# Redesigning a minibinder for a fungal peptidylprolyl isomerase

Our target, a peptidylprolyl isomerase from Basidiomycota: MAKPGNRVSMRYVGKLQNGSVFDSNTKGRPFSFRLGKGEVIKGWDEGVKGMQVGSERRLTCPPHLAYGKTKLPGIPANSTLIFDVKLLEIK

Our starting minibinder: DEFKERFEEVQERLIERLKQLREVIKEPIFKAILTELIANAKKAKTAEEFMKIVEKLKEIVKKAKDEEKPIIPMYKVRVKNDAEELEEIEKNQ

Modelled complex:
């Protein structure tokens, strides 16, 4: 299961509450990061902990666990973000 | 060829991520450095050149103020993932 400090590889689809997809990784090289080190939004660092390889979760990230007041391409300020994630690998 | 086309696709994605980061960074000196990194990424022909861009990006991440969220580190991680993919494509040609 995924623990802080692990390097993890993930698939994901990120959506706004209205269903609009703003980012995804469903093919090609999986997305890799080190869990619990602030390399991703707080909602991910908290929500990926404890996942087993092959498992899927839906993470609902309110603004304080996502990007807060910052507007990004495809993501309005103060957005709640919904991620469907799949854990592929723990290193 | 297929490897060149894929390399260019990943290169374009990496460049787009640098442009997005430049949009959200407030400090003019880091915007200027990112403008130079974008130009370098457009000219780059080898995975090693993109890895040098990742190293410069790490310096910006350390120095930039990220008042609320890990926005700047997350773009660094995404660019690093792209550079690693370019390295894999290069090794498999």
């Amino acid at each position: 299961m995924a623990k802080p400090g692990n390097r993890v590889s993930m698939r994901y689809v990120g959506k706004l509450q209205n269903g609009s997809v703003f980012d995804s990784n469903t093919k090609g090289r999986p997305f890799s990061f080190r869990l619990g080190k602030g390399e991703v939004i707080k909602g991910w660092d908290e929500g990926v902990k404890g996942m087993q390889v092959g498992s899927e979760r839906r993470l609902t990230c309110p603004p304080h666990l996502a990007y807060g007041k910052t507007k990004l391409p495809g993501i309005p300020a103060n957005s709640t973000l919904i991620f469907d994630v799949k854990l592929l690998e723990i290193k | 060829d297929e490897f060149k086309e894929r390399f260019e696709e990943v290169q374009e994605r990496l460049i787009e991520r640098l442009k997005q980061l430049r949009e959200v960074i407030k400090e003019p000196i880091f915007k200027a450095i990112l403008t130079e990194l974008i130009a370098n990424a457009k000219k780059a022909k080898t995975a090693e050149e993109f890895m040098k861009i990742v190293e410069k990006l790490k310096e910006i991440v350390k120095k930039a103020k990220d008042e609320e969220k890990p926005i700047i580190p997350m773009y660094k991680v995404r660019v690093k993932n792209d550079a690693e993919e370019l390295e894999e494509i290069e090794k498999n040609q």

Nothing here is measured in a laboratory; the structures and all effects on binding are computed.

## R78F and E84V

We begin on the binder's fourth helix with R78F and E84V. R78 forms a salt bridge with target D23 and rests on F31, while E84 pairs with target R29.

Computed binding goes down sharply, and the variant has no reliable placement on the target. Neither hydrophobic replacement can form a salt bridge, a likely cause, though we cannot divide the blame. The starting design remains the running best.

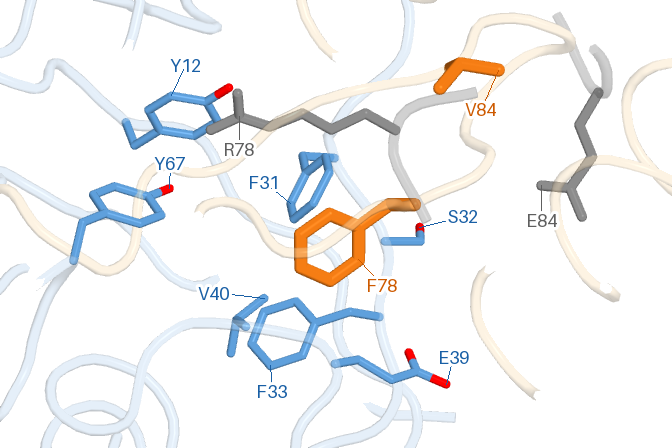
R78F and E84V overlaid on the starting pose near target F31, E39 and Y67, with old side chains gray, new ones orange and target residues blue. Each close-up shows one of several predicted models, with close polar atoms joined by dashes; a bond that most other predictions lack is treated as absent in the text.

## I71P and K76L

On the same helix, take I71P and K76L. I71 lies against target Y67 and T70, and K76 only brushes target E39.

The pair is predicted to diminish binding, and the pose becomes uncertain. Proline may distort the helix, or the lysine's charge may be missed. We keep neither.

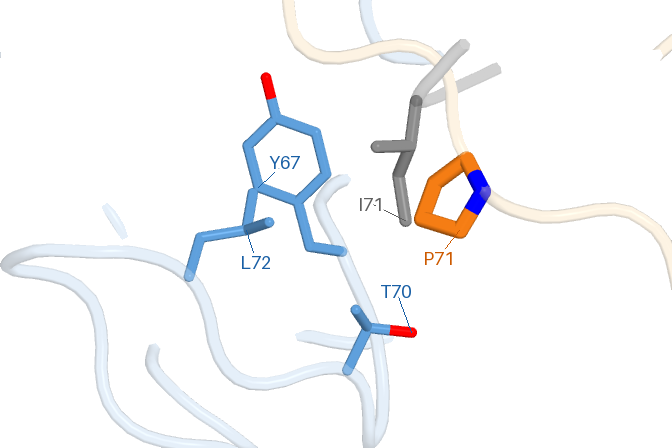
I71P beside target Y67, T70 and L72.

## E68D, P73A and V77F

Next come E68D, P73A and V77F. Binder E68 has no lasting partner, binder P73 grazes target G38 and E39, and V77 sits on target F31 and E39.

Computed binding is about level, so the running best stands. F77 lies on target P30 and F31, and A73 still grazes E39. The binder shifts: its P70 gains target V40, while Q20, M74 and R78 lose packing contacts. Gains and losses may simply cancel.

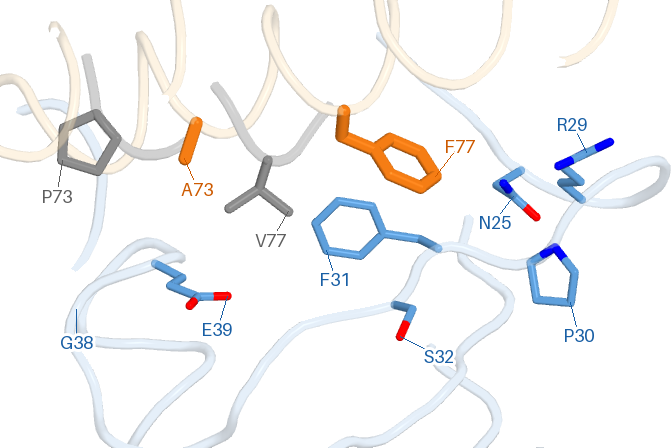
V77F and P73A near target P30, F31, G38 and E39.

## K69F and Y75V

Now consider K69F and Y75V, again in the fourth helix. K69 makes no consistent target contact, and Y75 lightly touches target L72 and P73.

Computed binding goes down steeply, with no dependable pose, and both are dropped. Such faint starting contacts do not explain the loss.

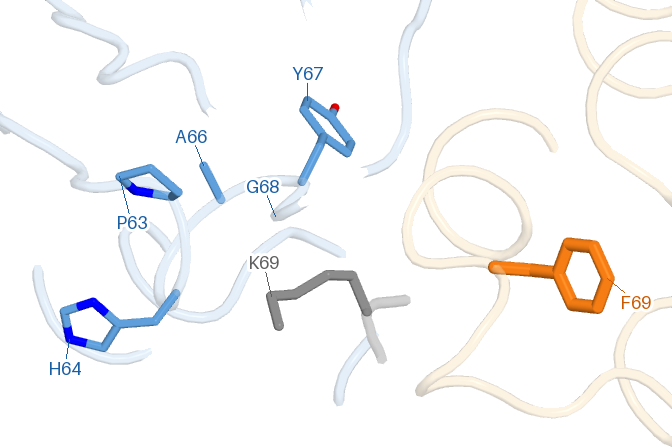
K69F overlaid on the starting pose near target A66, Y67 and G68.

## I71W, M74L and Y75I

This step combines I71W, M74L and Y75I. On the target, I71 meets Y67 and T70, M74 meets V40 and Y67, and Y75 skims L72 and P73.

Together they are predicted to diminish binding greatly, leaving the placement unresolved. Tryptophan could crowd the site, but any of the substitutions might be responsible. We set them aside.

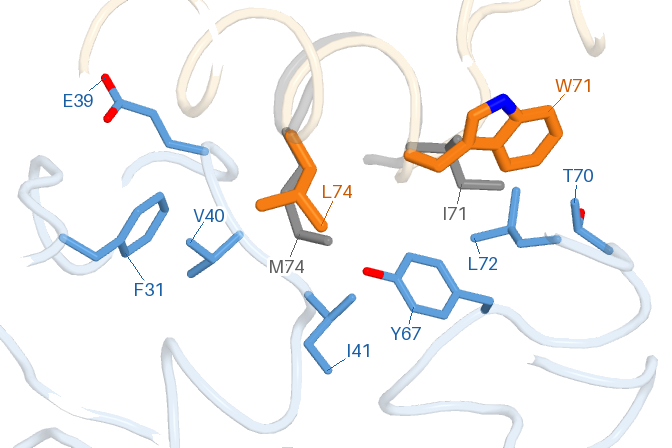
M74L and I71W among target V40, Y67, T70 and L72.

## Y75I

What does Y75I do alone, at that light contact with target L72 and P73?

Again computed binding goes down heavily and no clear pose emerges, so tyrosine stays. This substitution is enough to account for the previous result. Isoleucine and valine both lack the ring and branch near the backbone, so perhaps this position needs tyrosine's reach or shape.

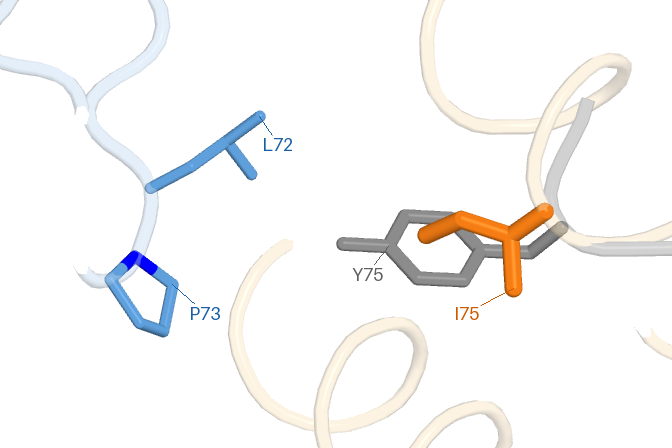
Y75I next to target L72 and P73.

## E85L

Farther along the helix, E85L replaces a glutamate that leans against target R29.

The substitution is predicted to diminish binding severely, and the binder has no settled position. E85 makes no salt bridge, but its negative charge may still suit the neighboring arginine in a way leucine cannot. We retain it.

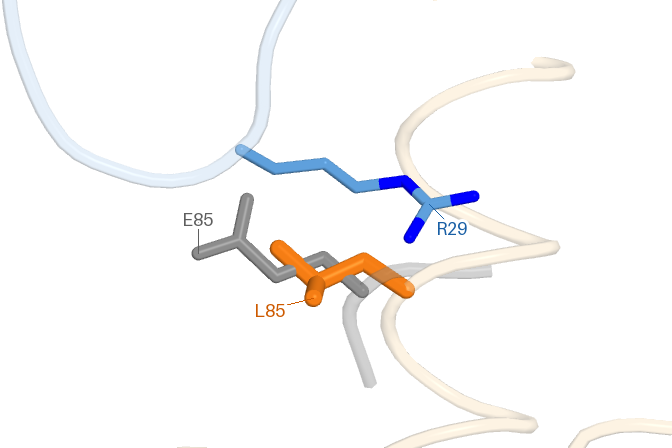
E85L beside target R29.

## I71V and V77L

I71V shortens the side chain on target Y67 and T70, and V77L lengthens the one on target F31 and E39.

Computed binding goes down, and the pose is doubtful. Both residues stay hydrophobic, which points to shape, although we cannot tell at which position. The starting design is still the running best.

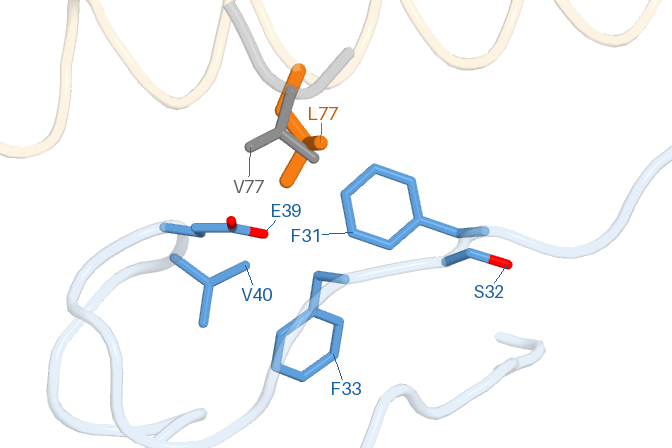
V77L near target F31, F33 and E39.

## M74N

M74N puts a short, polar amide in place of the methionine lying against target V40 and Y67.

This is predicted to boost binding greatly, and it gives us a new running best. N74 hydrogen-bonds to target Y67 and the backbone of E39, while binder V24 loses touch with target L72. The site apparently offers polar partners that methionine leaves unused.

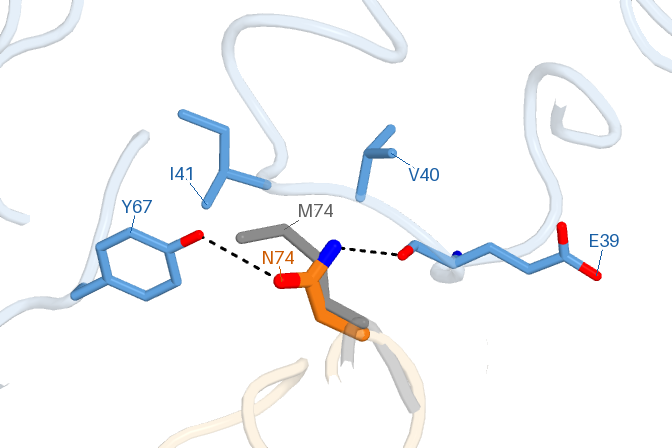
M74N among target E39, V40, I41 and Y67.

## E48K and D82H

With N74 in place, we try E48K in the third helix and D82H in the fourth. Neither aspartate nor glutamate has a steady target partner.

Computed binding goes down, and we discard the pair. The new residues also stay clear of the target. Binder R17 gains a salt bridge to target D23 and V24 returns to L72, so the contacts offer no explanation.

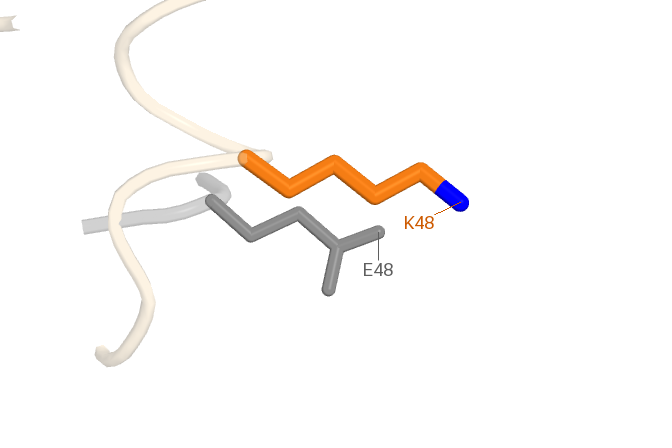
E48K, with no target residue near enough to show.

## F30H

F30H changes a residue in the binder's second helix that makes no regular contact with the target.

It is predicted to diminish binding substantially, so we keep phenylalanine. Histidine makes no contact either. One possibility is that the hydrophobic ring supports the binder's own fold.

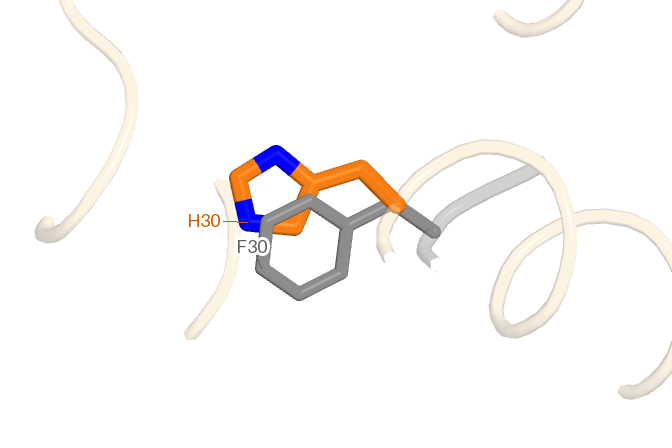
F30H, with no target residue in range.

## K4E, I71A and K76V

Here we have K4E in the first helix, with I71A and K76V in the fourth. Only I71 is steadily engaged, at target Y67 and T70.

Computed binding goes down a long way, without a trustworthy pose, and none is carried forward. Lost packing or the removal of positive charges could be responsible, but this step cannot separate them.

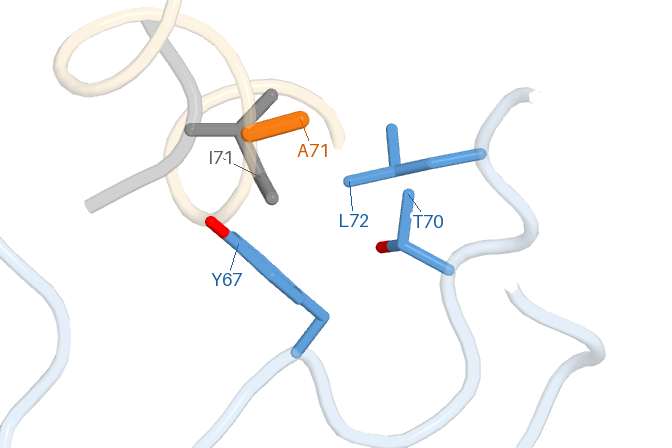
I71A near target Y67, T70 and L72.

## F30H and R78K

F30H returns, away from the interface, alongside R78K. In the running best, R78 hydrogen-bonds to target Y12, pairs with D23 and rests on F31.

Computed binding probably goes down, and the running best stays. K78 keeps D23 and F31 but loses Y12. Elsewhere, binder R17 reaches target D23, V24 reaches L72, and E85 bonds to the backbone of R29. Since F30H alone brings a large predicted loss, lysine need not be at fault.

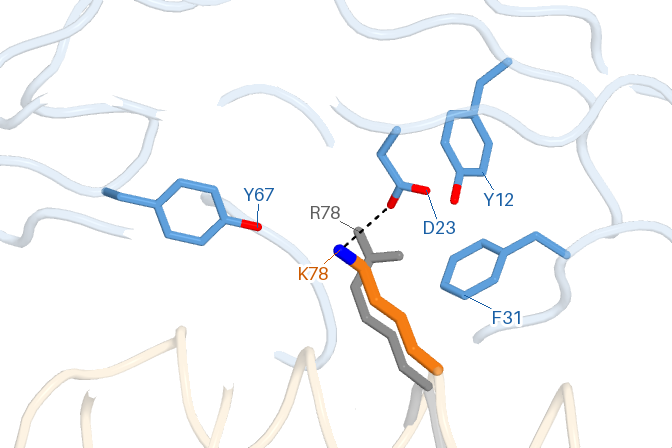
R78K with target Y12, D23 and F31.

## R78H

R78H tests histidine alone at the same site, in place of the arginine touching target Y12, D23 and F31.

The change is predicted to diminish binding strongly, and we leave it behind. H78 holds only F31. Binder I71 loses target Y67 and N74 loses its bond to E39, though R17 and V24 again pick up D23 and L72. Short and mostly neutral, histidine seems a poor partner for the aspartate.

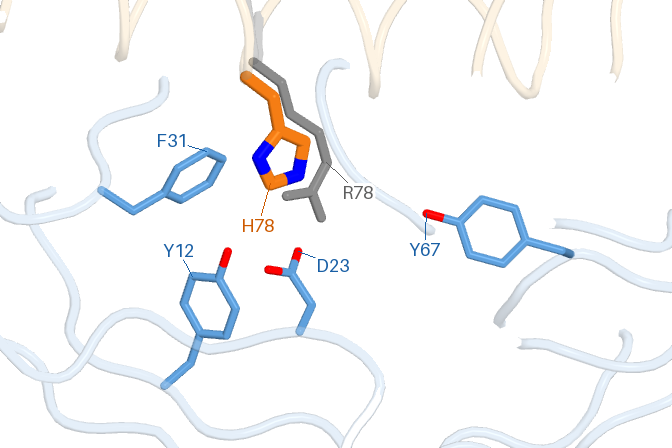
R78H with target Y12, D23 and F31.

## Q20F, V77A and E84Q

Now take Q20F, V77A and E84Q. Q20, in the first helix, touches target P73; V77 covers target F31 and E39; and E84 forms a salt bridge with target R29.

Computed binding goes down markedly, and the placement is unreliable, so all are dropped. Added bulk, reduced packing and lost charge are each plausible causes.

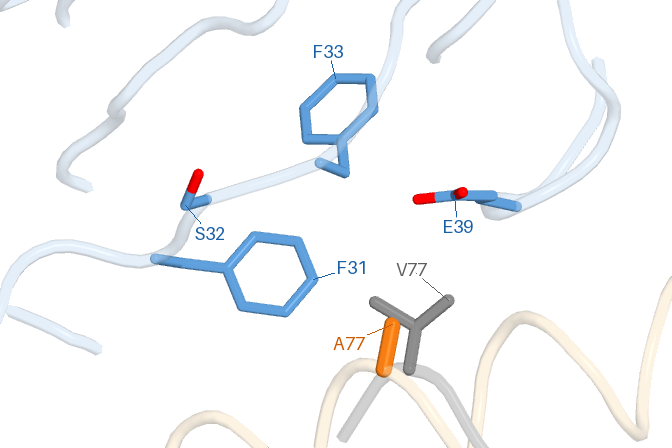
V77A near target F31, F33 and E39.

## E27S

E27S falls in a binder loop, where the glutamate has no stable contact with the target.

It is predicted to diminish binding and is not kept. Serine finds no partner either, while binder V24 and E88 gain packing on target L72 and R29, respectively. Those contacts do not account for the decline.

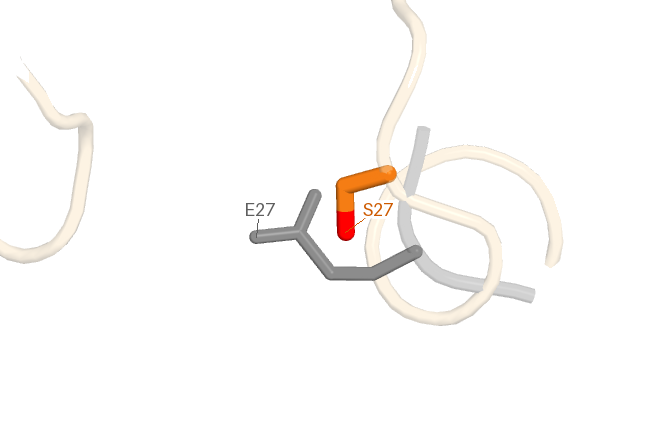
E27S, with no target residue close by.

## Q20E and P73A

We turn to Q20E and P73A. Binder Q20 rests on the target's P73, while the binder's own P73 grazes target G38 and E39.

Computed binding goes up, and both join N74 in the running best. E20 keeps its contact, A73 settles against target E39, and K76 forms a salt bridge with that glutamate. V24 regains target L72. N74 adds packing on target Y67 but loses its bond to E39, and I71 leaves Y67.

Removing proline may let the helix seat differently. Still, P73A also appears in an earlier, neutral combination, and neither substitution is tested alone.

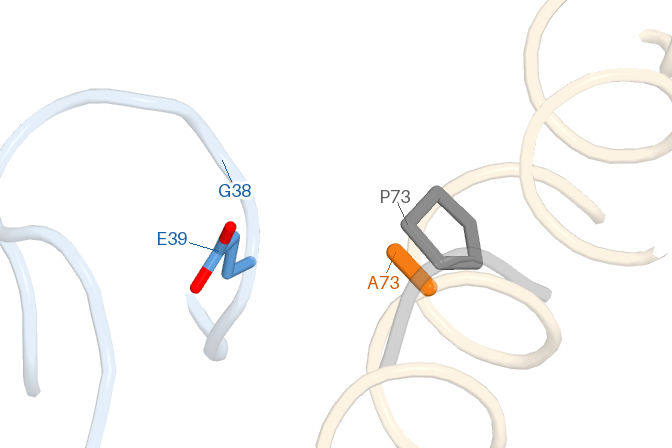
P73A beside target G38 and E39.

## I71A, R78K and D82H

This step brings together I71A, R78K and D82H. By now I71 touches only target T70, R78 pairs with target D23, and D82 has no steady partner.

The combination is predicted to boost binding and becomes the running best. A71 nestles against target Y67 and L72, K78 preserves the salt bridge, and H82 stays unengaged. Binder P70 and Y75 now lie on target Y67 and L72, respectively, and the backbone of binder E67 bonds to target T70.

A smaller residue at 71 may allow a closer approach. Yet each substitution has appeared in an unfavorable combination, so context seems to matter, and none earns sole credit.

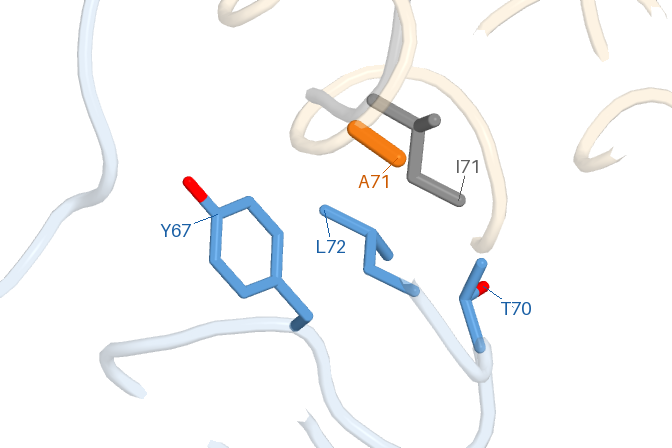
I71A against target Y67, T70 and L72.

## The resulting design

The best design overall carries Q20E, I71A, P73A, M74N, R78K and D82H: DEFKERFEEVQERLIERLKELREVIKEPIFKAILTELIANAKKAKTAEEFMKIVEKLKEIVKKAKDEEKPAIANYKVKVKNHAEELEEIEKNQ

Its computed binding is far above that of the starting design, and its interface is modelled with confidence.

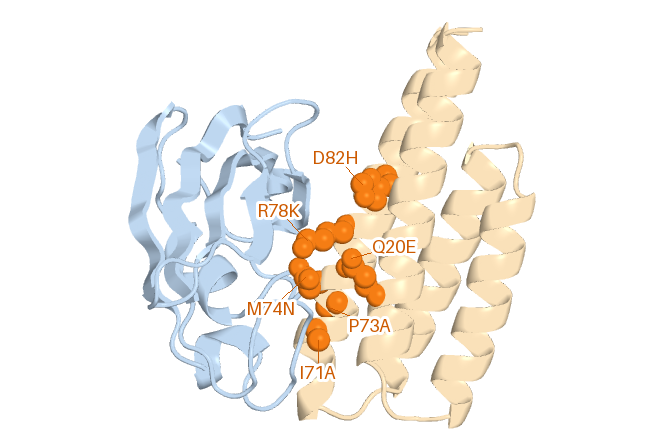
The final complex, with the target pale blue, the binder pale orange and the side chains that differ from the start as orange spheres.

## What this target wants

The predictions favor an interface carried mainly by the binder's fourth helix. The clearest gain is asparagine at 74, a small polar side chain that hydrogen-bonds to target Y67. Around it, P70, A71 and Y75 cover target Y67 and L72, helped by V24 from the first helix. Alanines at 71 and 73 fit well in the final combination, and V77 supplies compact hydrophobic packing on target F31 and F33, beside N81, which bonds to the target's backbone.

They also favor complementary charges: a long, positive side chain at 78 for target D23, lysine at 76 for target E39, and glutamates at 84, 85 and 88 around target R29, with E84 also reaching R7.

The substitutions to avoid, each predicted to diminish binding on its own, are isoleucine at 75, histidine at 78 and leucine at 85. The same holds for F30H and E27S, so even residues that do not touch the target deserve care.